Side-chain replacements in a minibinder against a Coraliomargarita sinensis phosphatase

A tryptophan on a short helix, with a tyrosine one turn away, marked the site on this low molecular weight phosphatase family protein from Coraliomargarita sinensis. All structures and binding effects described here were computed, and would need experiments to confirm them.

Target sequence: MNDSPGILFLCTANYYRSRFAELYFNHLADLEGLAVRADSAGLEMAKWRSYNPGDLSVHTVTALAELGVALDEPYRAPRQFDPDRSRGQRLIALSQSEHRPMVQRLFPDVLDQVEFWGVEDVEFEHPETAVKLMKESIERCIEDYK

Starting binder, 78 residues: SEEEEKKEAEKLLKSYIEQLKELLNDPNSTPKQVEKVIFEFNRIFSKIENKELLDEFFSLIKKLAEKLGDPVLPHYVP

Predicted structure:
């Protein structure tokens, strides 16, 4: 079995983007027969939880279904990032412009350990654009484990 | 400055709330119009600390989702 450390994908609320990244990465890892696995958490999950209907964004479910990834209910709830529980994991925050200031403010001791990608929500009129950027980034990322 | 950015974000959020109220009262409003407001909110959400304004913004999104028959509108938020 491969002993590579796991990945922890981070976004703000662990409702949409980081859940897509976790689930799509794990789907690809299964297809490639890789042992590496991803999980995900939110930098400010608790602040946003009451505004998010249900446990997982329908946009995540729809995007994964279009890529051939079916999910079984019930979905797990969003999870708050806890640096102590993530020791040894590769930390990837999906949006540098959005998430780097959050990490600097909330978890400064791990800032140097977090890898930041360029998946931005800010200019998208369609969720498909964010999904496409995430998909491509995840596909590049998994090449490191083949 | 960071404090000026937070004040500007709060001013923008108040404007978005007014825009959503207008859409709620407009018999011709569309889900795309609501989506545009949500996407603008997504540009400033991390700078918002005022819980009452956040509660009002998301309450209006829920009402618009019901009015327009588009239950996925609340799923676009961070």
């Amino acid at each position: 079995m491969n002993d590579s450390p796991g990945i922890l994908f981070l976004c703000t609320a662990n409702y949409y983007r980081s859940r897509f990244a976790e689930l799509y990465f794990n789907h690809l890892a299964d297809l490639e027969g890789l042992a590496v696995r991803a999980d995900s958490a939110g930098l400010e999950m608790a602040k946003w939880r009451s505004y998010n209907p249900g446990d997982l964004s329908v946009h995540t479910v729809t995007a994964l279904a279009e890529l051939g990834v079916a999910l079984d209910e019930p979905y797990r709830a969003p999870r708050q990032f806890d640096p102590d529980r993530s020791r040894g994991q590769r930390l990837i925050a999906l949006s540098q412009s959005e998430h780097r200031p959050m990490v600097q403010r909330l978890f400064p001791d791990v800032l140097d350990q977090v890898e930041f990608w360029g998946v931005e929500d800010v200019e998208f009129e369609h969720p498909e654009t964010a999904v496409k950027l995430m998909k491509e980034s995840i596909e590049r990322c998994i090449e490191d484990y083949k | 400055s960071e404090e000026e950015e937070k004040k500007e974000a709060e001013k923008l959020l108040k404007s978005y709330i007014e825009q959503l109220k207008e859409l709620l009262n407009d018999p011709n409003s569309t889900p795309k119009q609501v989506e545009k407001v949500i996407f603008e909110f997504n540009r400033i959400f991390s700078k918002i600390e005022n819980k009452e304004l956040l509660d009002e913004f998301f309450s209006l999104i829920k009402k618009l989702a019901e009015k327009l028959g588009d239950p996925v509108l609340p799923h676009y938020v961070p």

The binder's F41, F45, L54 and F58 lay against that tryptophan, target W48, and its tail reached target P53, V58 and H59. Each variant was built on the best design so far, called the template, and compared with it. All replacements were in the binder.

The first variant combined K to W at position 51 with P to R at position 78. Its predicted association with the target was strongly disfavored. Position 51 only grazed target Y51 with either side chain. The terminal arginine formed salt bridges with target E98 and D121 but also approached target R17, so repulsion may have offset the new pairing.

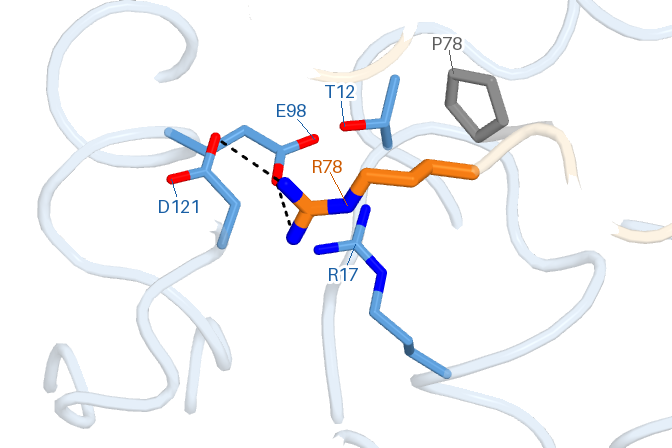
P to R at position 78 near target R17, E98 and D121, with the old side chain gray, the new one orange and target residues blue. Here and below, any dashes link polar atoms that lie close in one sampled model; a bond that most other predictions lack is treated as absent in the text.

In terms of predicted binding, I to V at position 48 with F to A at position 58 was a step backward. The valine kept the backbone hydrogen bond to target K47. On the third helix, F58 had covered target W48 and Y51, whereas alanine reached only Y51, making lost aromatic packing the likelier cause.

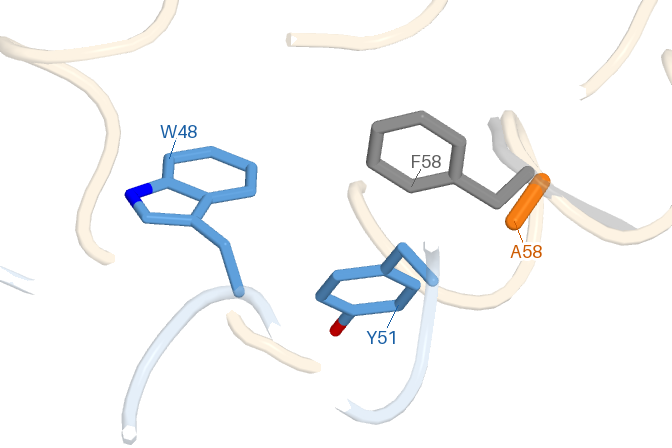
F to A at position 58 beside target W48 and Y51.

The sequence containing F to N at position 45 and F to I at position 58 was predicted to bind much more loosely. In its loop, asparagine hydrogen-bonded to target K47 and E98 but gave up the ring's packing on T12 and M102. Isoleucine, like alanine, failed to reach target W48.

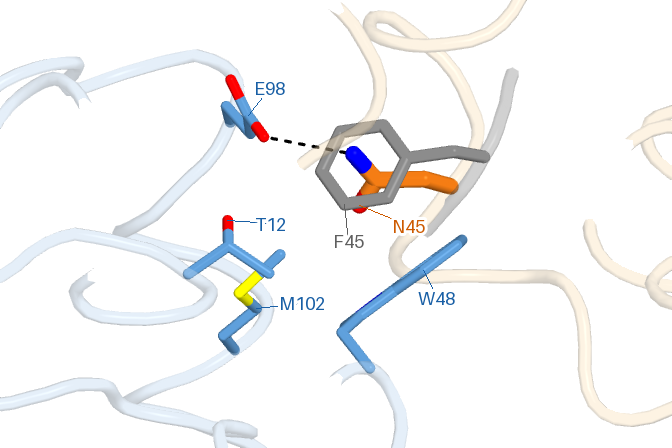
F to N at position 45 among target T12, W48, E98 and M102.

My read on L to W at position 54 with F to V at position 58 was a large loss in predicted affinity. Both original residues had rested on target W48 and Y51. The variant had no reliable modelled placement, so its contacts could not explain the loss.

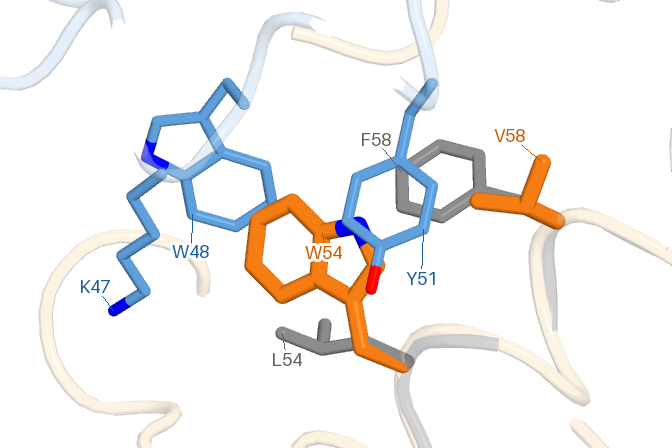
L to W at position 54 and F to V at position 58, laid onto the template's pose by target K47, W48 and Y51.

With F to H at position 39 and H to F at position 75, association was predicted to be disfavored. The binder shifted, and position 39 moved from target F124 and E125 to P127. Binder H75 had hydrogen-bonded to target Y15, S57 and V58. Phenylalanine, lacking ring nitrogens, kept none of those bonds, which plausibly contributed.

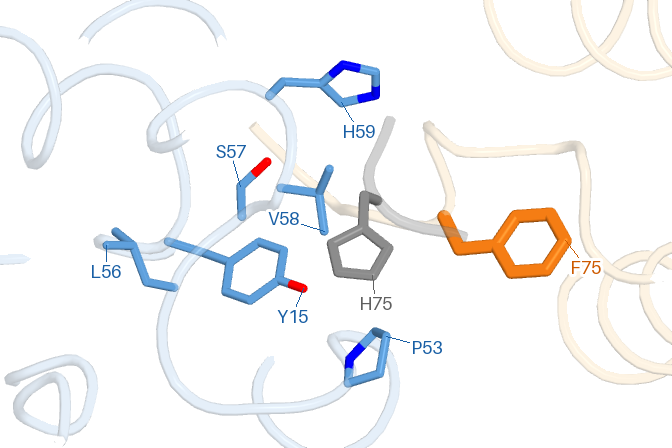
H to F at position 75 near target Y15, P53, S57 and V58.

Pairing L to R at position 54 with F to M at position 58 was a large step backward in modelled binding. Both new side chains still lay on target W48 and Y51, and arginine added a hydrogen bond to Y51. However, its positive charge sat near target K47, and flexible methionine may have been a poor substitute for a flat ring.

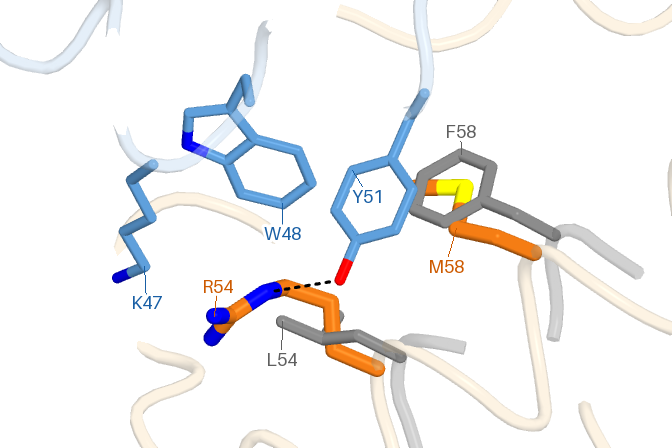
L to R at position 54 and F to M at position 58 by target K47, W48 and Y51.

The sequence with D to K at position 55 and P to I at position 74 was expected to bind far more loosely. Binder D55 had hydrogen-bonded to target Y51, and binder P74 had rested on target P53. No dependable pose emerged, leaving the responsible replacement unclear.

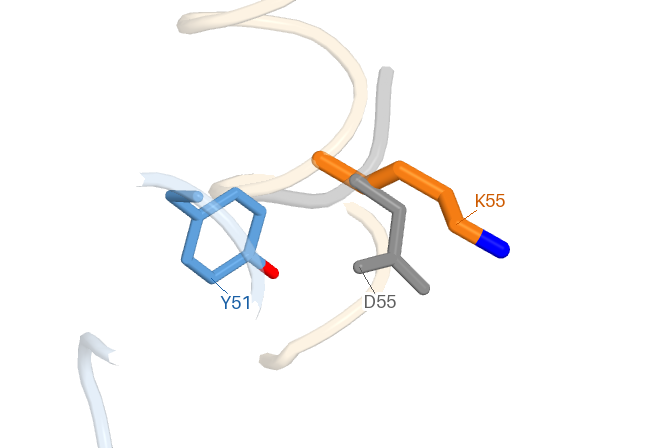
D to K at position 55 beside target Y51.

For K to E at position 32 with F to A at position 45, the prediction was no real difference in affinity. Position 32 made no lasting target contact either way. Alanine kept target W48 while losing T12, E98 and M102, suggesting that the large ring at position 45 was dispensable.

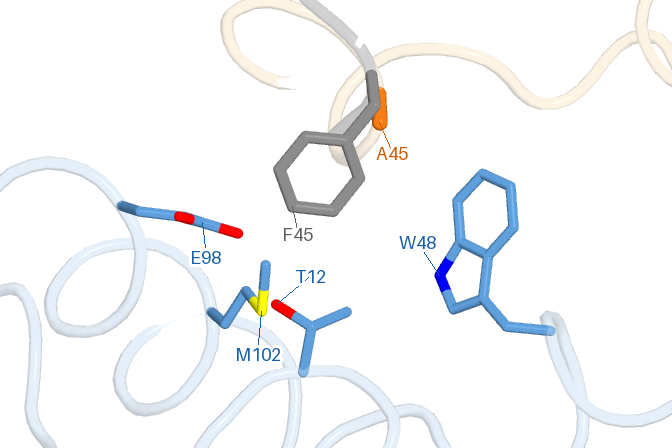
F to A at position 45 among target T12, W48, E98 and M102.

For the binder carrying I to V at position 48 and P to M at position 74, predicted association was on par with the template. The backbone bond to target K47 survived, and methionine took over the packing on target P53. This tolerance of valine pointed further to position 58 as the trouble in the second variant.

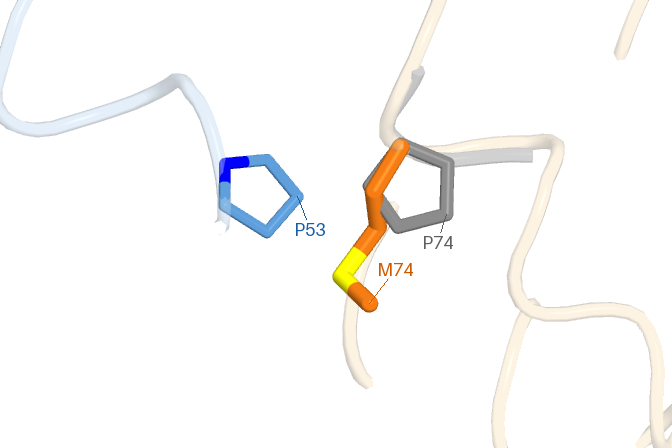
P to M at position 74 against target P53.

In computed binding, F to G at position 45 with H to Y at position 75 was a setback. Glycine only brushed target K47 and W48, and may have loosened its loop. Tyrosine retained target P53 but, like phenylalanine, lost the histidine's hydrogen bonds.

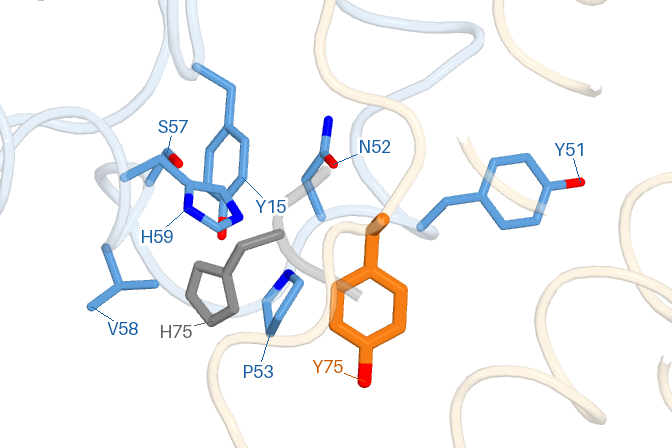
H to Y at position 75 near target Y15, P53, S57 and V58.

The sequence containing R to A at position 43 and F to H at position 45 bound with about the same predicted tightness. The arginine had only skimmed target V122. Histidine preserved packing on target T12, W48 and M102 and hydrogen-bonded to E98, with no evident net benefit.

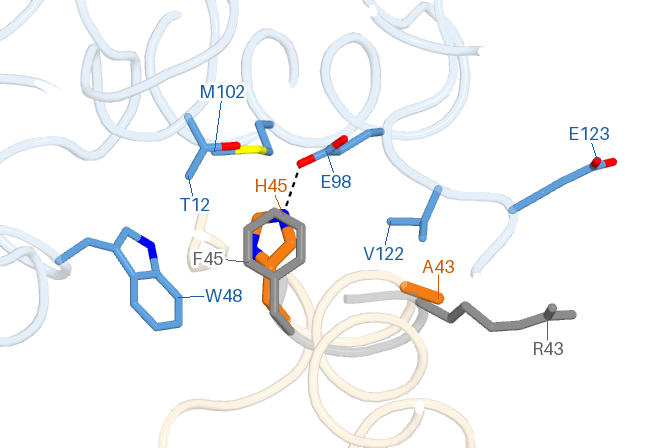
F to H at position 45 and R to A at position 43 near target W48, E98, M102 and V122.

My read on K to Y at position 47, P to L at position 74 and V to G at position 77 was a gain in predicted affinity. Leucine kept the contact with target P53, while the tyrosine and glycine touched the target only lightly. The binder shifted, bringing its E40 and R43 onto target F124 and its N42 onto target W48. Reseating may explain the gain, though no single replacement could be credited. This variant became the template.

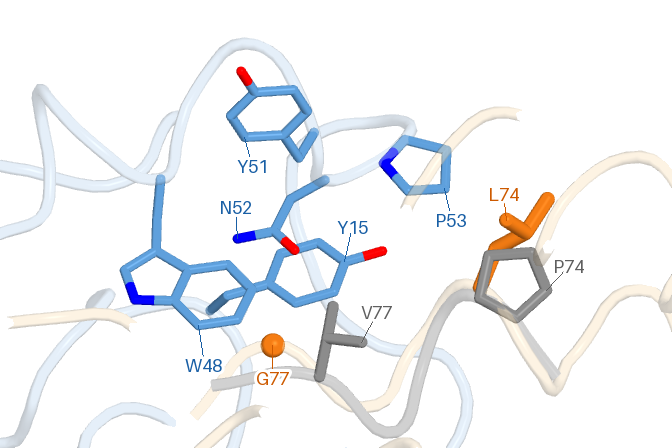
V to G at position 77 and P to L at position 74 near target Y15, W48, N52 and P53.

With F to E at position 58 and L to A at position 74, modelled association was strongly disfavored. Glutamate kept target Y51 but lost W48, and alanine scarcely reached target P53. Both replacements removed nonpolar surface from contact points, a likely reason for the drop.

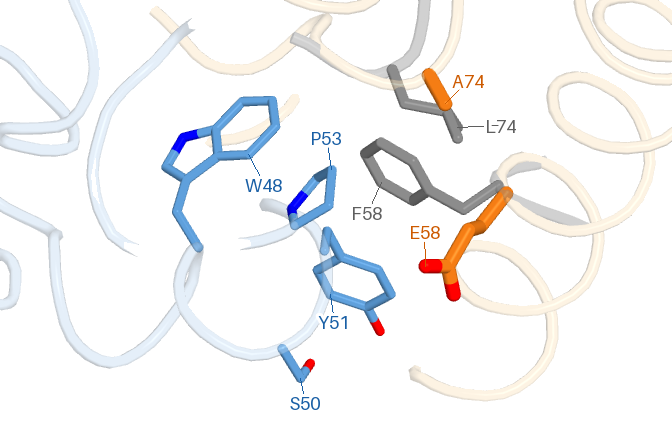
F to E at position 58 and L to A at position 74 by target W48, Y51 and P53.

In terms of predicted binding, E to G at position 35 with P to I at position 78 was a long step backward. Isoleucine lay on target T12 and W48 as proline had, but the binder's E40, N42 and R43 lost their new contacts. Glycine may have weakened the second helix, or the tail may have needed proline's rigidity.

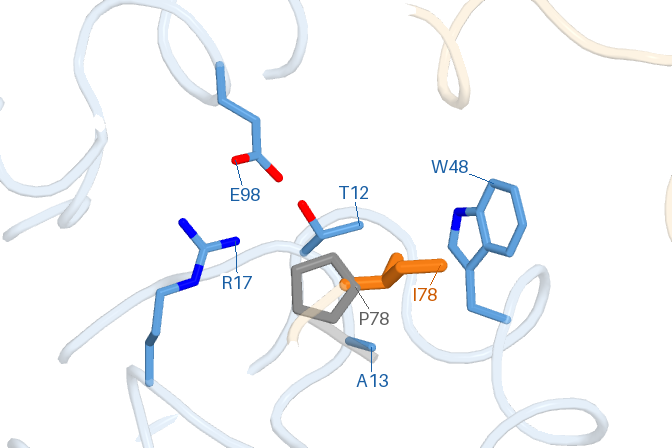
P to I at position 78 near target T12, R17 and W48.

The sequence carrying E to V at position 40, S to H at position 46 and L to W at position 74 was predicted to bind much more loosely. Valine lost target F124. Serine had hydrogen-bonded to target E44, K47 and R105, whereas histidine only brushed E98, M102 and R105. Tryptophan still met target P53, so the lost contacts were the more visible explanation.

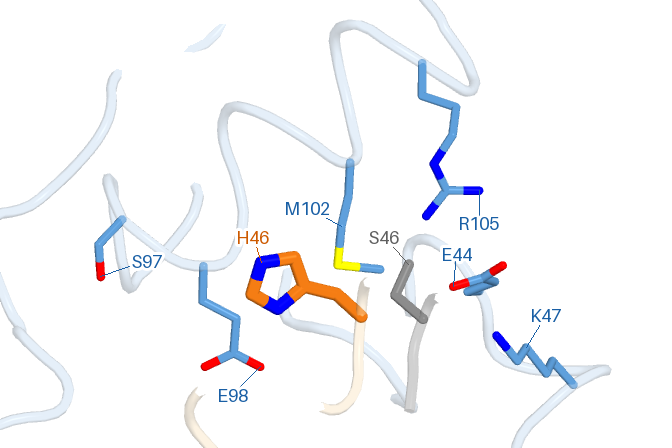
S to H at position 46 among target E44, K47, E98, M102 and R105.

For L to F at position 68 with V to A at position 72, the prediction was a gain in affinity. Position 68 made no lasting target contact, and alanine kept the backbone bond to target H59 while giving up packing on V58 and H59. The contacts did not explain the gain. Both replacements entered the template.

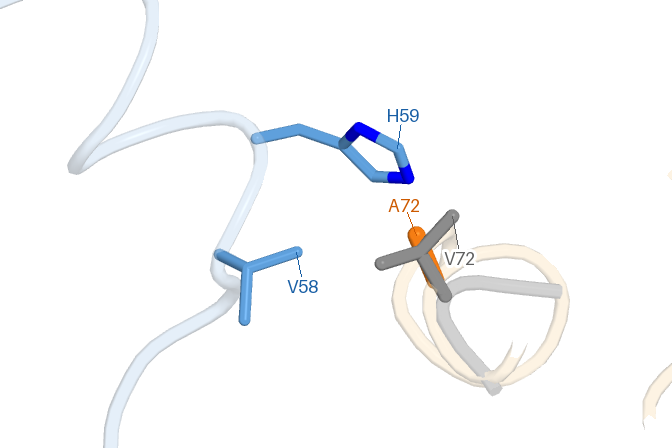
V to A at position 72 beside target V58 and H59.

For the binder carrying F to V at position 45 and S to Q at position 46, predicted association was favored. Valine lay on target W48 and E98, whereas phenylalanine in the template had faced K47, W48 and Y51. Glutamine traded serine's bonds with target E44 and K47 for one to the backbone of S97, packed on E98 and M102, and held R105 through its own backbone. Its longer reach may have helped, although the replacements were not separated. This pair was carried forward.

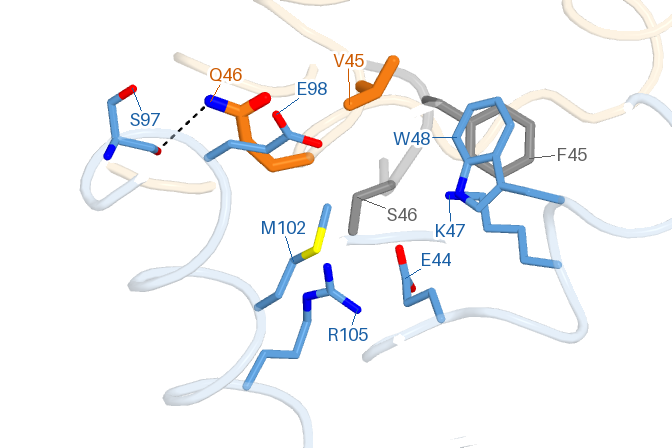
S to Q at position 46 and F to V at position 45 near target W48, S97, E98, M102 and R105.

In predicted binding, K to R at position 51 with L to E at position 54 was neither a gain nor a loss. Arginine hydrogen-bonded to target K47, S50 and Y51. Glutamate formed a salt bridge with target K47 and still packed on W48 and Y51. The cost of stripping water from these charges may have cancelled the new bonds, and the template stayed unchanged.

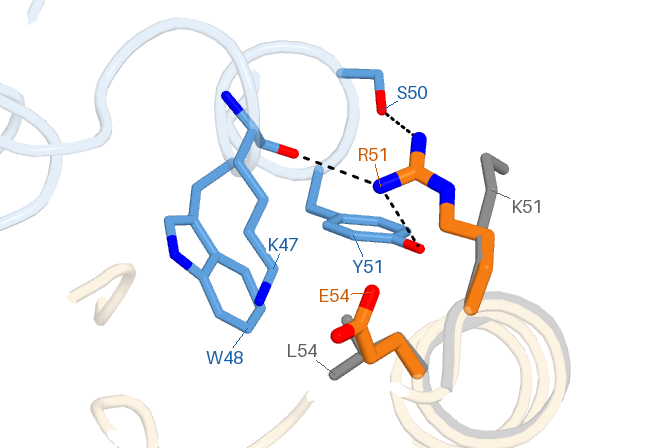
L to E at position 54 and K to R at position 51 by target K47, W48, S50 and Y51.

The best design carried V45, Q46, Y47, F68, A72, L74 and G77. It had a confidently modelled interface and was predicted to bind far better than the starting binder.

Final sequence: SEEEEKKEAEKLLKSYIEQLKELLNDPNSTPKQVEKVIFEFNRIVQYIENKELLDEFFSLIKKLAEKFGDPALLHYGP

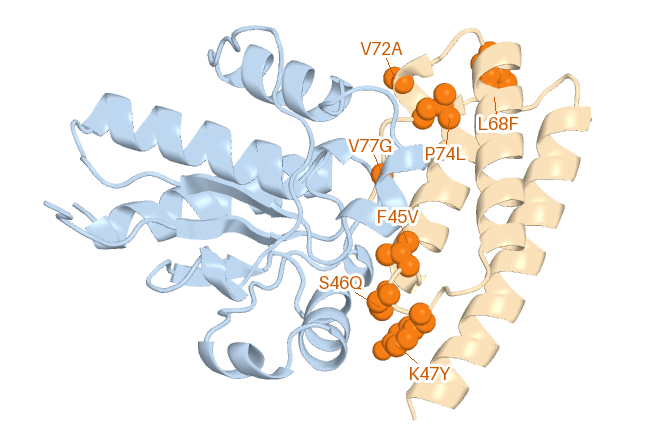
The final complex, with the target pale blue, the binder pale orange and side chains that differ from the start as orange spheres.

Overall, the predictions favored covering target W48 and Y51 with binder F41, L54 and F58, with D55 hydrogen-bonding to Y51. Every variant that replaced F58 fared worse, although each carried another change. Position 54 tolerated glutamate near target K47, whereas variants with arginine or tryptophan there, both also lacking F58, did poorly.

In the binder's middle loop, the predictions favored a compact valine at position 45 together with a long, neutral, polar glutamine at position 46, facing target S97, E98 and M102. Positions 48 and 72 bonded through their backbones and accepted smaller side chains.

In the tail, the predictions favored a medium-sized nonpolar residue at position 74 against target P53, histidine at position 75 for its hydrogen bonds, and proline at position 78, with Y76 retained on target H59 and P127. They argued against phenylalanine or tyrosine at position 75, and against positive charges near target K47 or R17. Added hydrogen bonds and salt bridges did not by themselves ensure better predicted binding.